# Designing a minibinder for a DUF4440 protein

The target is a DUF4440 domain-containing protein from Hypocreales.

Target sequence: MGEPKKGTILARNKEGTLEASALLWRALTSDKPETFRKYVTKDAVLAEPDRRVYSPKTEPTLDEYIEDDYEPWTAYKIHGEPEFVEIDMMASALTYRVTAWKLKGGEMVATEGWCSSVFRQGPGGDWRCCCHHMAKI

Starting binder: EEELSEEEARRLAREMAEELIKEAEDDEDDDEAAPIIFSPKIAKLLRRFESEFGFKITDDGVARFARPVQ

Predicted structure:
């Protein structure tokens, strides 16, 4: 019998990353800024399908955007299994195709895109999103 | 931000059920269609229509087409 199973550690990090992705999307579908702040780091970068980028350095800042201007998605669908990348022991990424809908004037309007979401593990062992890019197809 | 009426919610449920059915019809090689996940507010509303339109929504907003048994 060999060393501690590397696949077990990798599997736990992948599970934590997938959970953090679900919580990111809970934030992206929420009309409450505190949900966003819970699952996304304060220094995060958000790149929207309209090619606008929001971060602590932008105008508006990400925090201002989420508080004042953000329009939540109403629904989303992730196609297939996300591609998982272990960056290091405390950092990971997922790449996946998504369809996301917004309710506009009583109709569901779909946007299809590719997402890359990057996560960091915090001191308590929880994973939070620090970069999210949705590129419209 | 207005609450949807019963009729508006039913219309929304029908439209999203059609999306779930369309996904199932397009995926001939997979017995499990990809779920649609709804915002918490909308998921709570749509749950009332599960039997009428043949989908199932979890507390976390995960909706799947519920295949008919016949």
């Amino acid at each position: 019998m060999g060393e501690p199973k590397k696949g077990t550690i990798l599997a736990r990090n992948k599970e934590g990353t997938l959970e953090a992705s679900a919580l990111l999307w809970r934030a992206l579908t929420s009309d409450k800024p505190e949900t966003f702040r819970k699952y996304v780091t304060k220094d995060a970068v958000l790149a929207e399908p309209d090619r606008r980028v929001y971060s602590p350095k932008t105008e508006p800042t990400l925090d201002e955007y989420i508080e004042d201007d953000y329009e939540p998605w109403t629904a989303y669908k992730i196609h297939g299994e996300p591609e998982f990348v272990e960056i290091d022991m405390m950092a990971s990424a997922l790449t996946y195709r998504v369809t996301a809908w917004k309710l506009k004037g009583g109709e569901m309007v779909a946007t299809e895109g590719w997402c890359s979401s990057v996560f960091r593990q915090g001191p308590g062992g929880d994973w939070r999103c620090c970069c999210h890019h949705m590129a419209k197809i | 931000e207005e609450e949807l009426s019963e009729e508006e919610a039913r219309r929304l449920a029908r439209e999203m059920a059609e999306e779930l059915i369309k996904e199932a019809e397009d995926d001939e090689d997979d017995d499990e269609a990809a779920p649609i996940i709804f915002s918490p507010k909308i998921a709570k509303l749509l749950r009332r229509f599960e039997s009428e339109f043949g989908f199932k929504i979890t507390d976390d907003g995960v909706a799947r087409f519920a295949r008919p048994v016949q």

All structures and effects on binding described here are a model's predictions, and none has been measured.

1. The first design combines E19R and I42L. The binder's Glu19, in its first helix, rests against target Trp101, while Ile42, in its second, meets target Thr74. The pair scores level with the starting baseline and is dropped. Arg19 still lies on the tryptophan and Leu42 adds target Met108, but binder Leu12 and Met16 lose that methionine, so gains and losses may cancel.

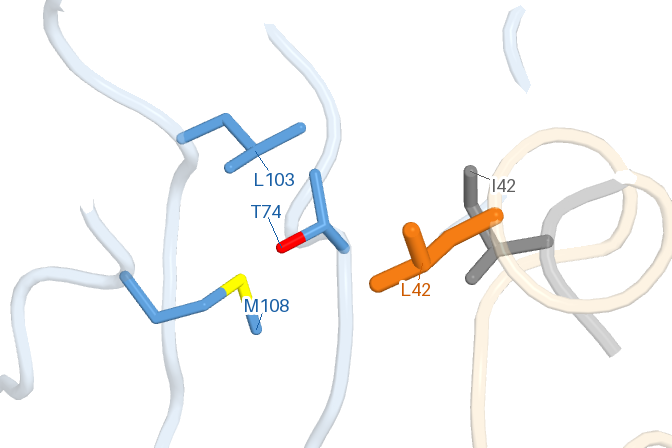
I42L near target Thr74, Leu103 and Met108, with the old side chain in gray, the new one in orange and target residues in blue. Throughout, dashed lines are the polar contacts of just the one model drawn; the description keeps to bonds found in a majority of the models.

2. E19R now comes with I36T. Ile36 sits on the binder's first strand, touching target Lys77 and Trp101. This design underperforms badly in silico, and the model cannot place it reliably on the target. Since Arg19 was tolerated in design 1, suspicion falls on the smaller, more polar threonine, which probably covers this greasy patch poorly.

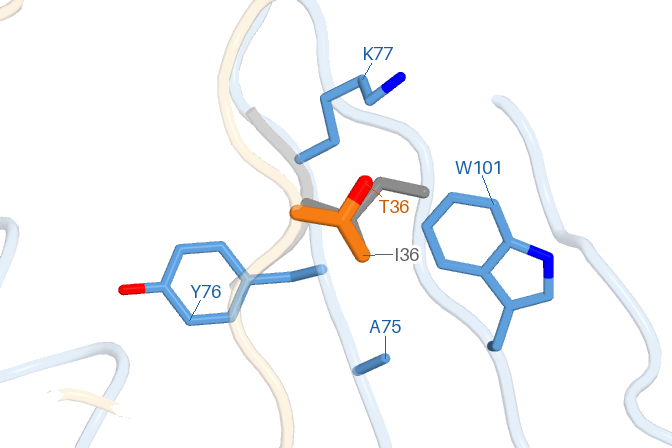
I36T beside target Ala75, Tyr76, Lys77 and Trp101.

3. E15Q and E19D alter a helix position that only grazes target Gly106 and Met108, and shorten the acid lying on Trp101. The design ties with the baseline and is set aside. Gln15 hydrogen-bonds to the backbone of Met108, but Asp19 hardly reaches the tryptophan and binder Met16 slips off it, perhaps offsetting the gain.

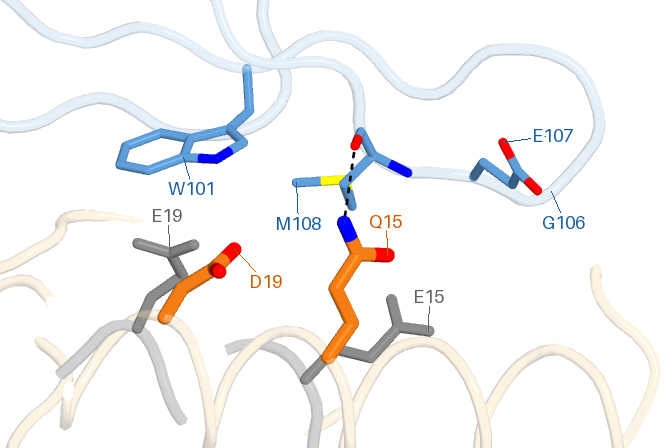
E15Q and E19D with target Trp101, Gly106, Glu107 and Met108.

4. E23R and D60V replace two acids that form salt bridges: Glu23 in the first helix with target Lys77, and Asp60 in a loop with target Arg26. The result scores below the baseline. Arg23 finds Trp101 and Glu112 on the target, while Val60 has no lasting partner. One new salt bridge may not repay the two lost, though either substitution could be responsible.

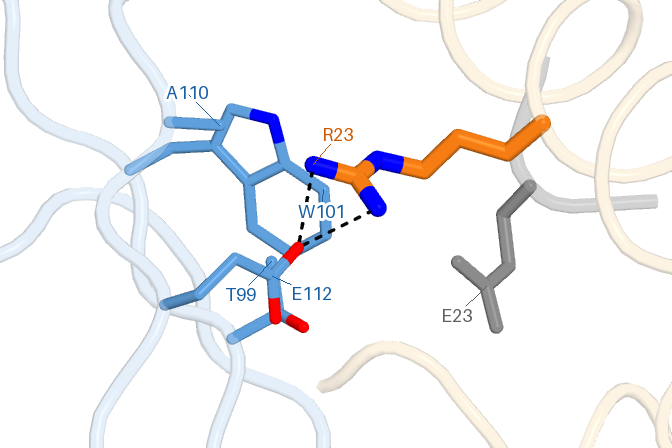
E23R near target Thr99, Trp101, Ala110 and Glu112, with the old binder laid onto the new pose.

5. E19D returns alongside F38I, which replaces a strand phenylalanine resting on target Ala75. The score is essentially unchanged, and the baseline stays. This time Asp19 hydrogen-bonds to target Trp101, while Ile38 only brushes Thr74 and Ala75. The large ring at position 38 seems dispensable here.

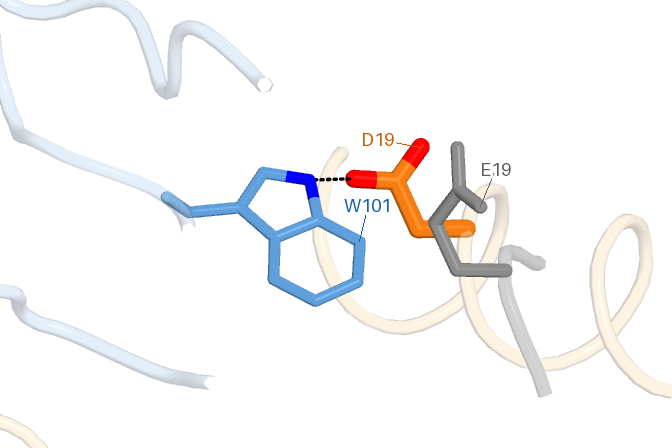
E19D next to target Trp101.

6. E23Y, on its own, exchanges the acid paired with target Lys77 for an aromatic ring. It outperforms the baseline in silico and is carried forward. Tyr23 lies against target Lys77, His79 and Trp101, and binder Asp27 picks up a salt bridge to the lysine. The ring likely helps by covering more surface while a neighbor takes over the charge pairing.

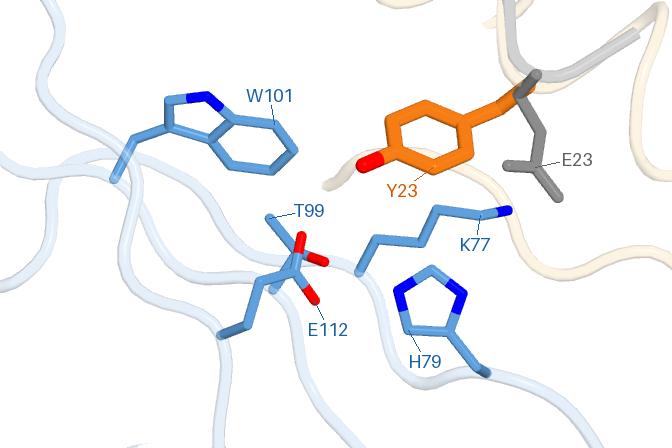
E23Y among target Lys77, His79, Thr99, Trp101 and Glu112.

7. I42L is tested alone, reshaping the side chain that meets target Thr74. It scores about the same as the baseline and is not kept. Leu42 again reaches target Met108, while binder Tyr23 loses touch with Trp101. Either hydrophobic shape appears to serve.

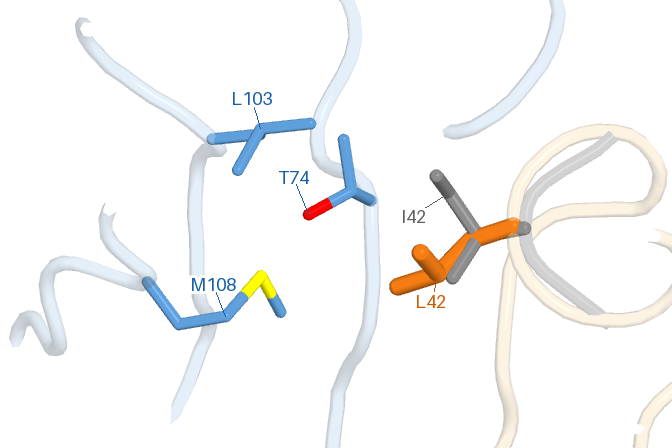
I42L with target Thr74, Leu103 and Met108.

8. E15R and M16S change adjacent helix residues. Glu15 sits near the like-charged target Glu107, and Met16 leans on target Trp101 and Met108. Together they score above the baseline and replace it. Both new side chains touch the target only lightly, but binder Glu19 gains a hydrogen bond to Trp101. Relief of charge repulsion and extra room beside the tryptophan are both plausible, and their shares cannot be separated.

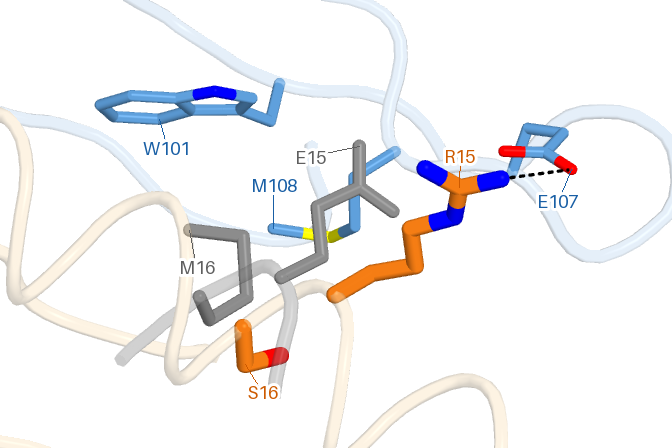
E15R and M16S facing target Trp101, Glu107 and Met108.

9. Next come L12I and F38L. Leu12 touches target Leu103 and Met108, and Phe38 touches Ala75 and Met108. The design outperforms the baseline in silico, so both substitutions stay. Ile12 meets Leu103 and Gly106, while Leu38 makes little contact. Binder Arg15 settles against target Glu107, and Ser16 and Glu19 against Met108, although Ile36 leaves Trp101. The two substitutions may jointly let the helix sit more snugly around the methionine.

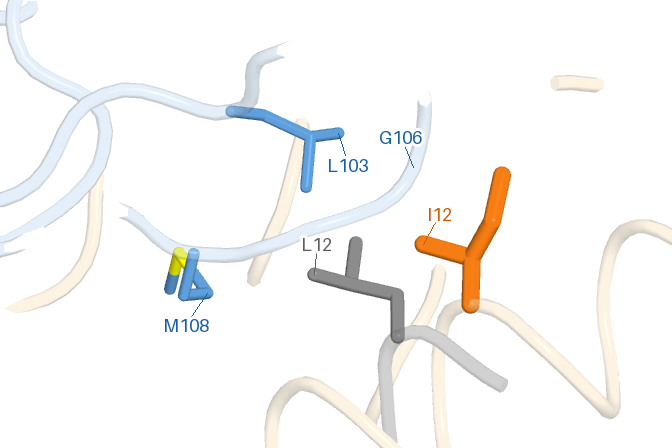
L12I near target Leu103, Gly106 and Met108.

10. E19R is paired with L38F, which restores the phenylalanine. Glu19 now hydrogen-bonds to target Trp101 and touches Met108, whereas Leu38 just skims Thr74 and Ala75. The score falls far below the baseline. Arg19 bonds to the Met108 backbone in place of the tryptophan, Phe38 returns to Met108, and binder Arg15 and Ser16 lose their packing. Arginine was harmless in design 1, so any cost it carries probably depends on the remodeled surroundings, perhaps including the positive Arg15 one turn away.

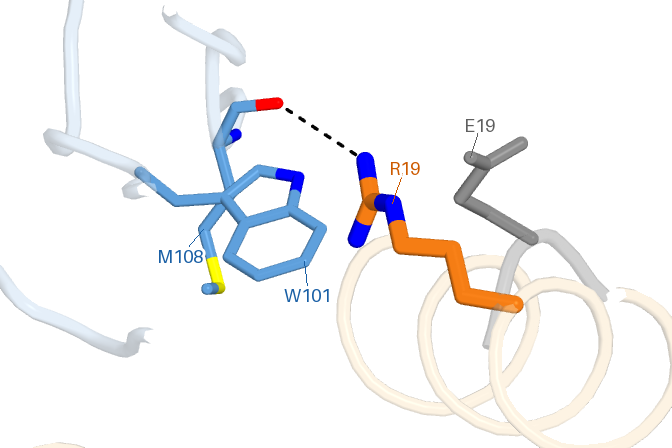
E19R by target Trp101 and Met108, with the old binder laid onto the new pose.

11. D31G and I37H change a loop residue that grazes target Gly80 and a strand residue that lies on target Tyr76 and hydrogen-bonds to its backbone. The design matches the baseline, which is retained. Gly31 has no consistent contact, and His37 preserves both interactions. Backbone pairing does not need a particular side chain, which may explain the tolerance.

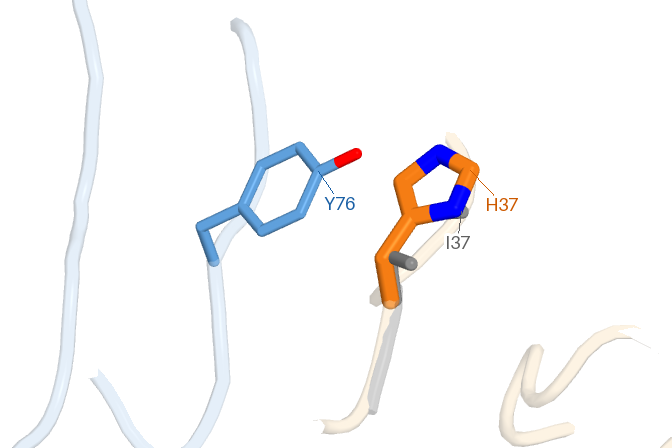
I37H against target Tyr76.

12. E19Q and L20Q put glutamines at two helix positions that both touch target Trp101 and Met108. This design underperforms by a wide margin in silico. Gln19 keeps the hydrogen bond to the tryptophan but loses the methionine, and Gln20 holds neither. Removing leucine from this hydrophobic patch is a likely cost, although Gln19 may contribute.

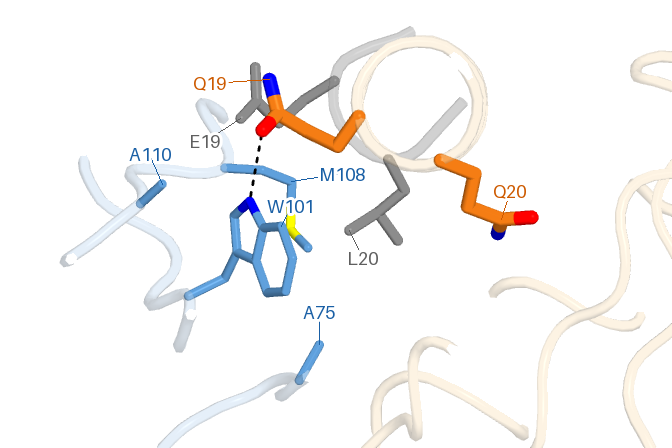
E19Q and L20Q with target Ala75, Trp101, Met108 and Ala110.

13. L20K and P35K bring lysines to that same leucine position and to a loop proline in faint contact with target Tyr76 and Lys77. The pair scores far below the baseline. Lys20 reaches Trp101, but both it and binder Glu19 lose target Met108. A charged group probably suits this patch poorly, and losing the rigid proline just before the strand could also matter.

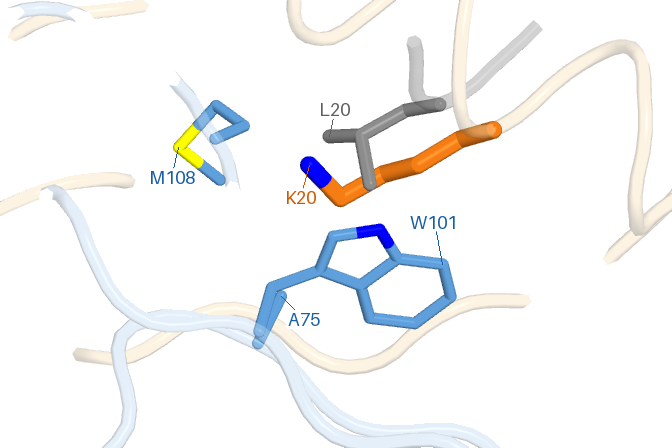
L20K near target Ala75, Trp101 and Met108.

14. I37V and L38N alter the strand, where Ile37 pairs with target Tyr76 and Leu38 lightly touches Thr74 and Ala75. The design underperforms sharply in silico. Val37 moves to Ala75, Asn38 hydrogen-bonds to target Thr29, and binder Ile36 takes over the backbone pairing with Tyr76. The strand appears to have slipped by one residue, which would explain why binder Ser39 loses Thr29 and a hydrogen bond to Thr74. Either substitution could drive the shift.

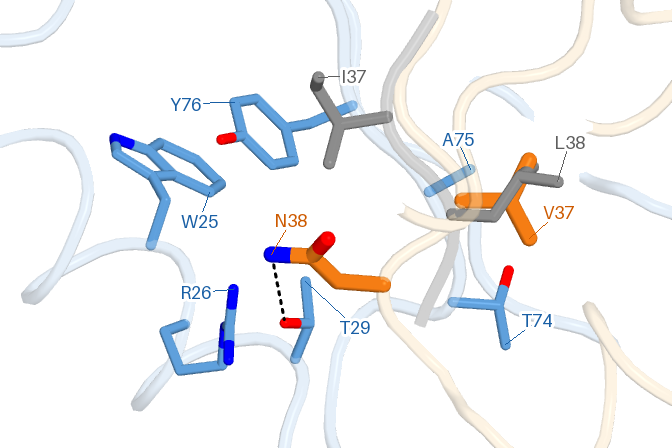
I37V and L38N with target Trp25, Arg26, Thr29, Thr74, Ala75 and Tyr76.

15. I37H by itself replaces the isoleucine lying on target Tyr76. It scores on a par with the baseline and is left out. Histidine again maintains the packing and the backbone bond, and the similar outcome in design 11 suggests that D31G mattered little there.

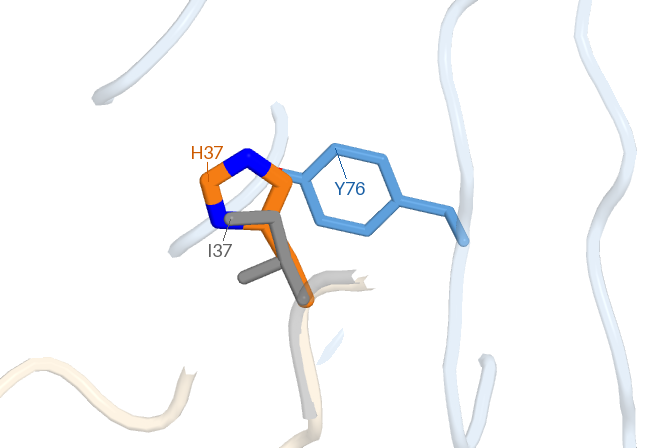
I37H alongside target Tyr76.

16. E19H and G61A replace the glutamate bonded to target Trp101 and a loop glycine at the fringe of target Arg26. Together they score below the baseline. His19 and Ala61 keep essentially the same partners, so the contacts offer no clear explanation. The lost negative charge or the lost flexibility of glycine could be involved.

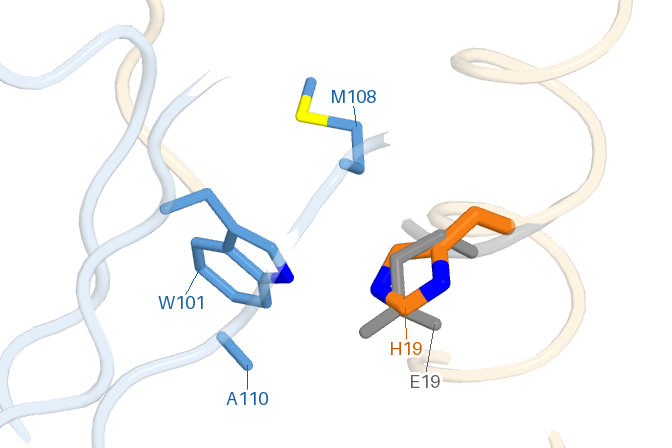
E19H beside target Trp101, Met108 and Ala110.

17. E19Q removes the charge next to target Trp101, and D31F replaces the loop aspartate that brushes target Gly80. The design underperforms the baseline in silico. Gln19 keeps Met108 but loses the tryptophan, Phe31 finds no stable partner, and binder Arg15 comes off target Glu107. Glu19 may help organize this face of the helix, though an unpartnered phenylalanine could carry its own cost.

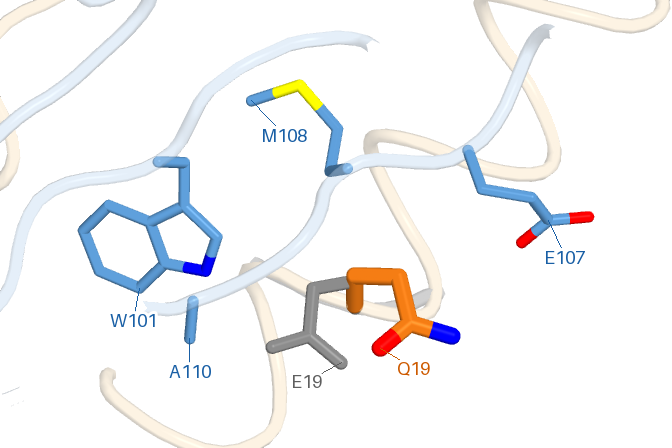
E19Q with target Trp101, Glu107, Met108 and Ala110.

18. S16N and E19L change the serine resting on target Met108 and the glutamate that spans Met108 and Trp101. The score drops below the baseline. Asn16 hydrogen-bonds to the target backbone at Gly106 and Met108, but Leu19 has only glancing contacts, and binder Ile12 loses Leu103 and Gly106. The new bonds apparently do not make up for the lost anchors.

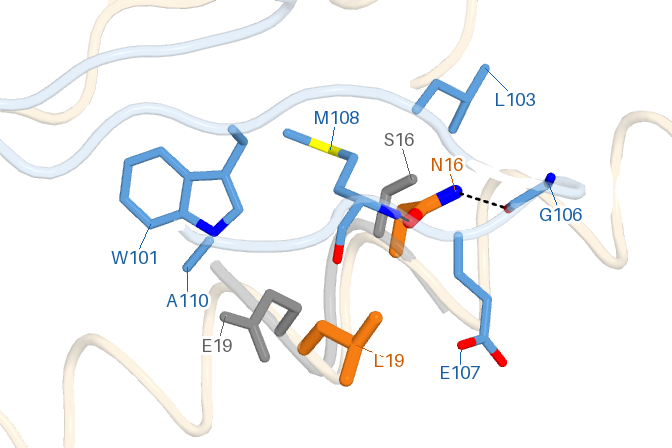
S16N and E19L among target Trp101, Leu103, Gly106, Glu107, Met108 and Ala110.

The best design overall is design 9, carrying L12I, E15R, M16S, E23Y and F38L. It scores far above the starting binder, and the model is confident in its interface.

Final binder: EEELSEEEARRIARRSAEELIKYAEDDEDDDEAAPIILSPKIAKLLRRFESEFGFKITDDGVARFARPVQ

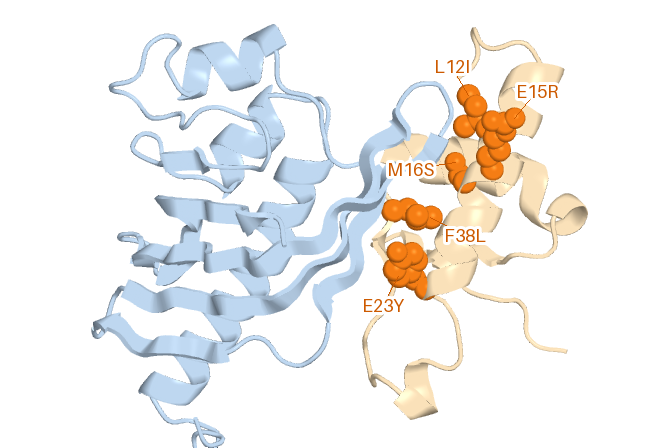
The final complex, with the target in pale blue, the binder in pale orange and the side chains that differ from the start as orange spheres.

The predictions favor a binder whose first helix covers the target's Trp101 and Met108. They prefer hydrophobic Leu20 on that patch, an aromatic Tyr23 reaching Thr99 and Trp101, and Glu19 hydrogen-bonded to the tryptophan. Nearby, they favor Ile12 against target Leu103, a positive Arg15 opposite Glu107 and a small Ser16 by Met108, although these arrived in paired substitutions.

The other predicted anchor is the binder's strand, with Ile36 on target Lys77, residue 37 paired to the Tyr76 backbone and Ser39 bonded to Thr74. Position 37 accepts isoleucine or histidine, position 42 accepts isoleucine or leucine, and the best design has a modest aliphatic side chain at 38.

The predictions argue against polar residues at 20 or 36, changes that shift the strand's pairing, and replacing Glu19 once its neighbors are remodeled. Each of these warnings rests on designs with two substitutions, so the blame on any one residue remains an inference.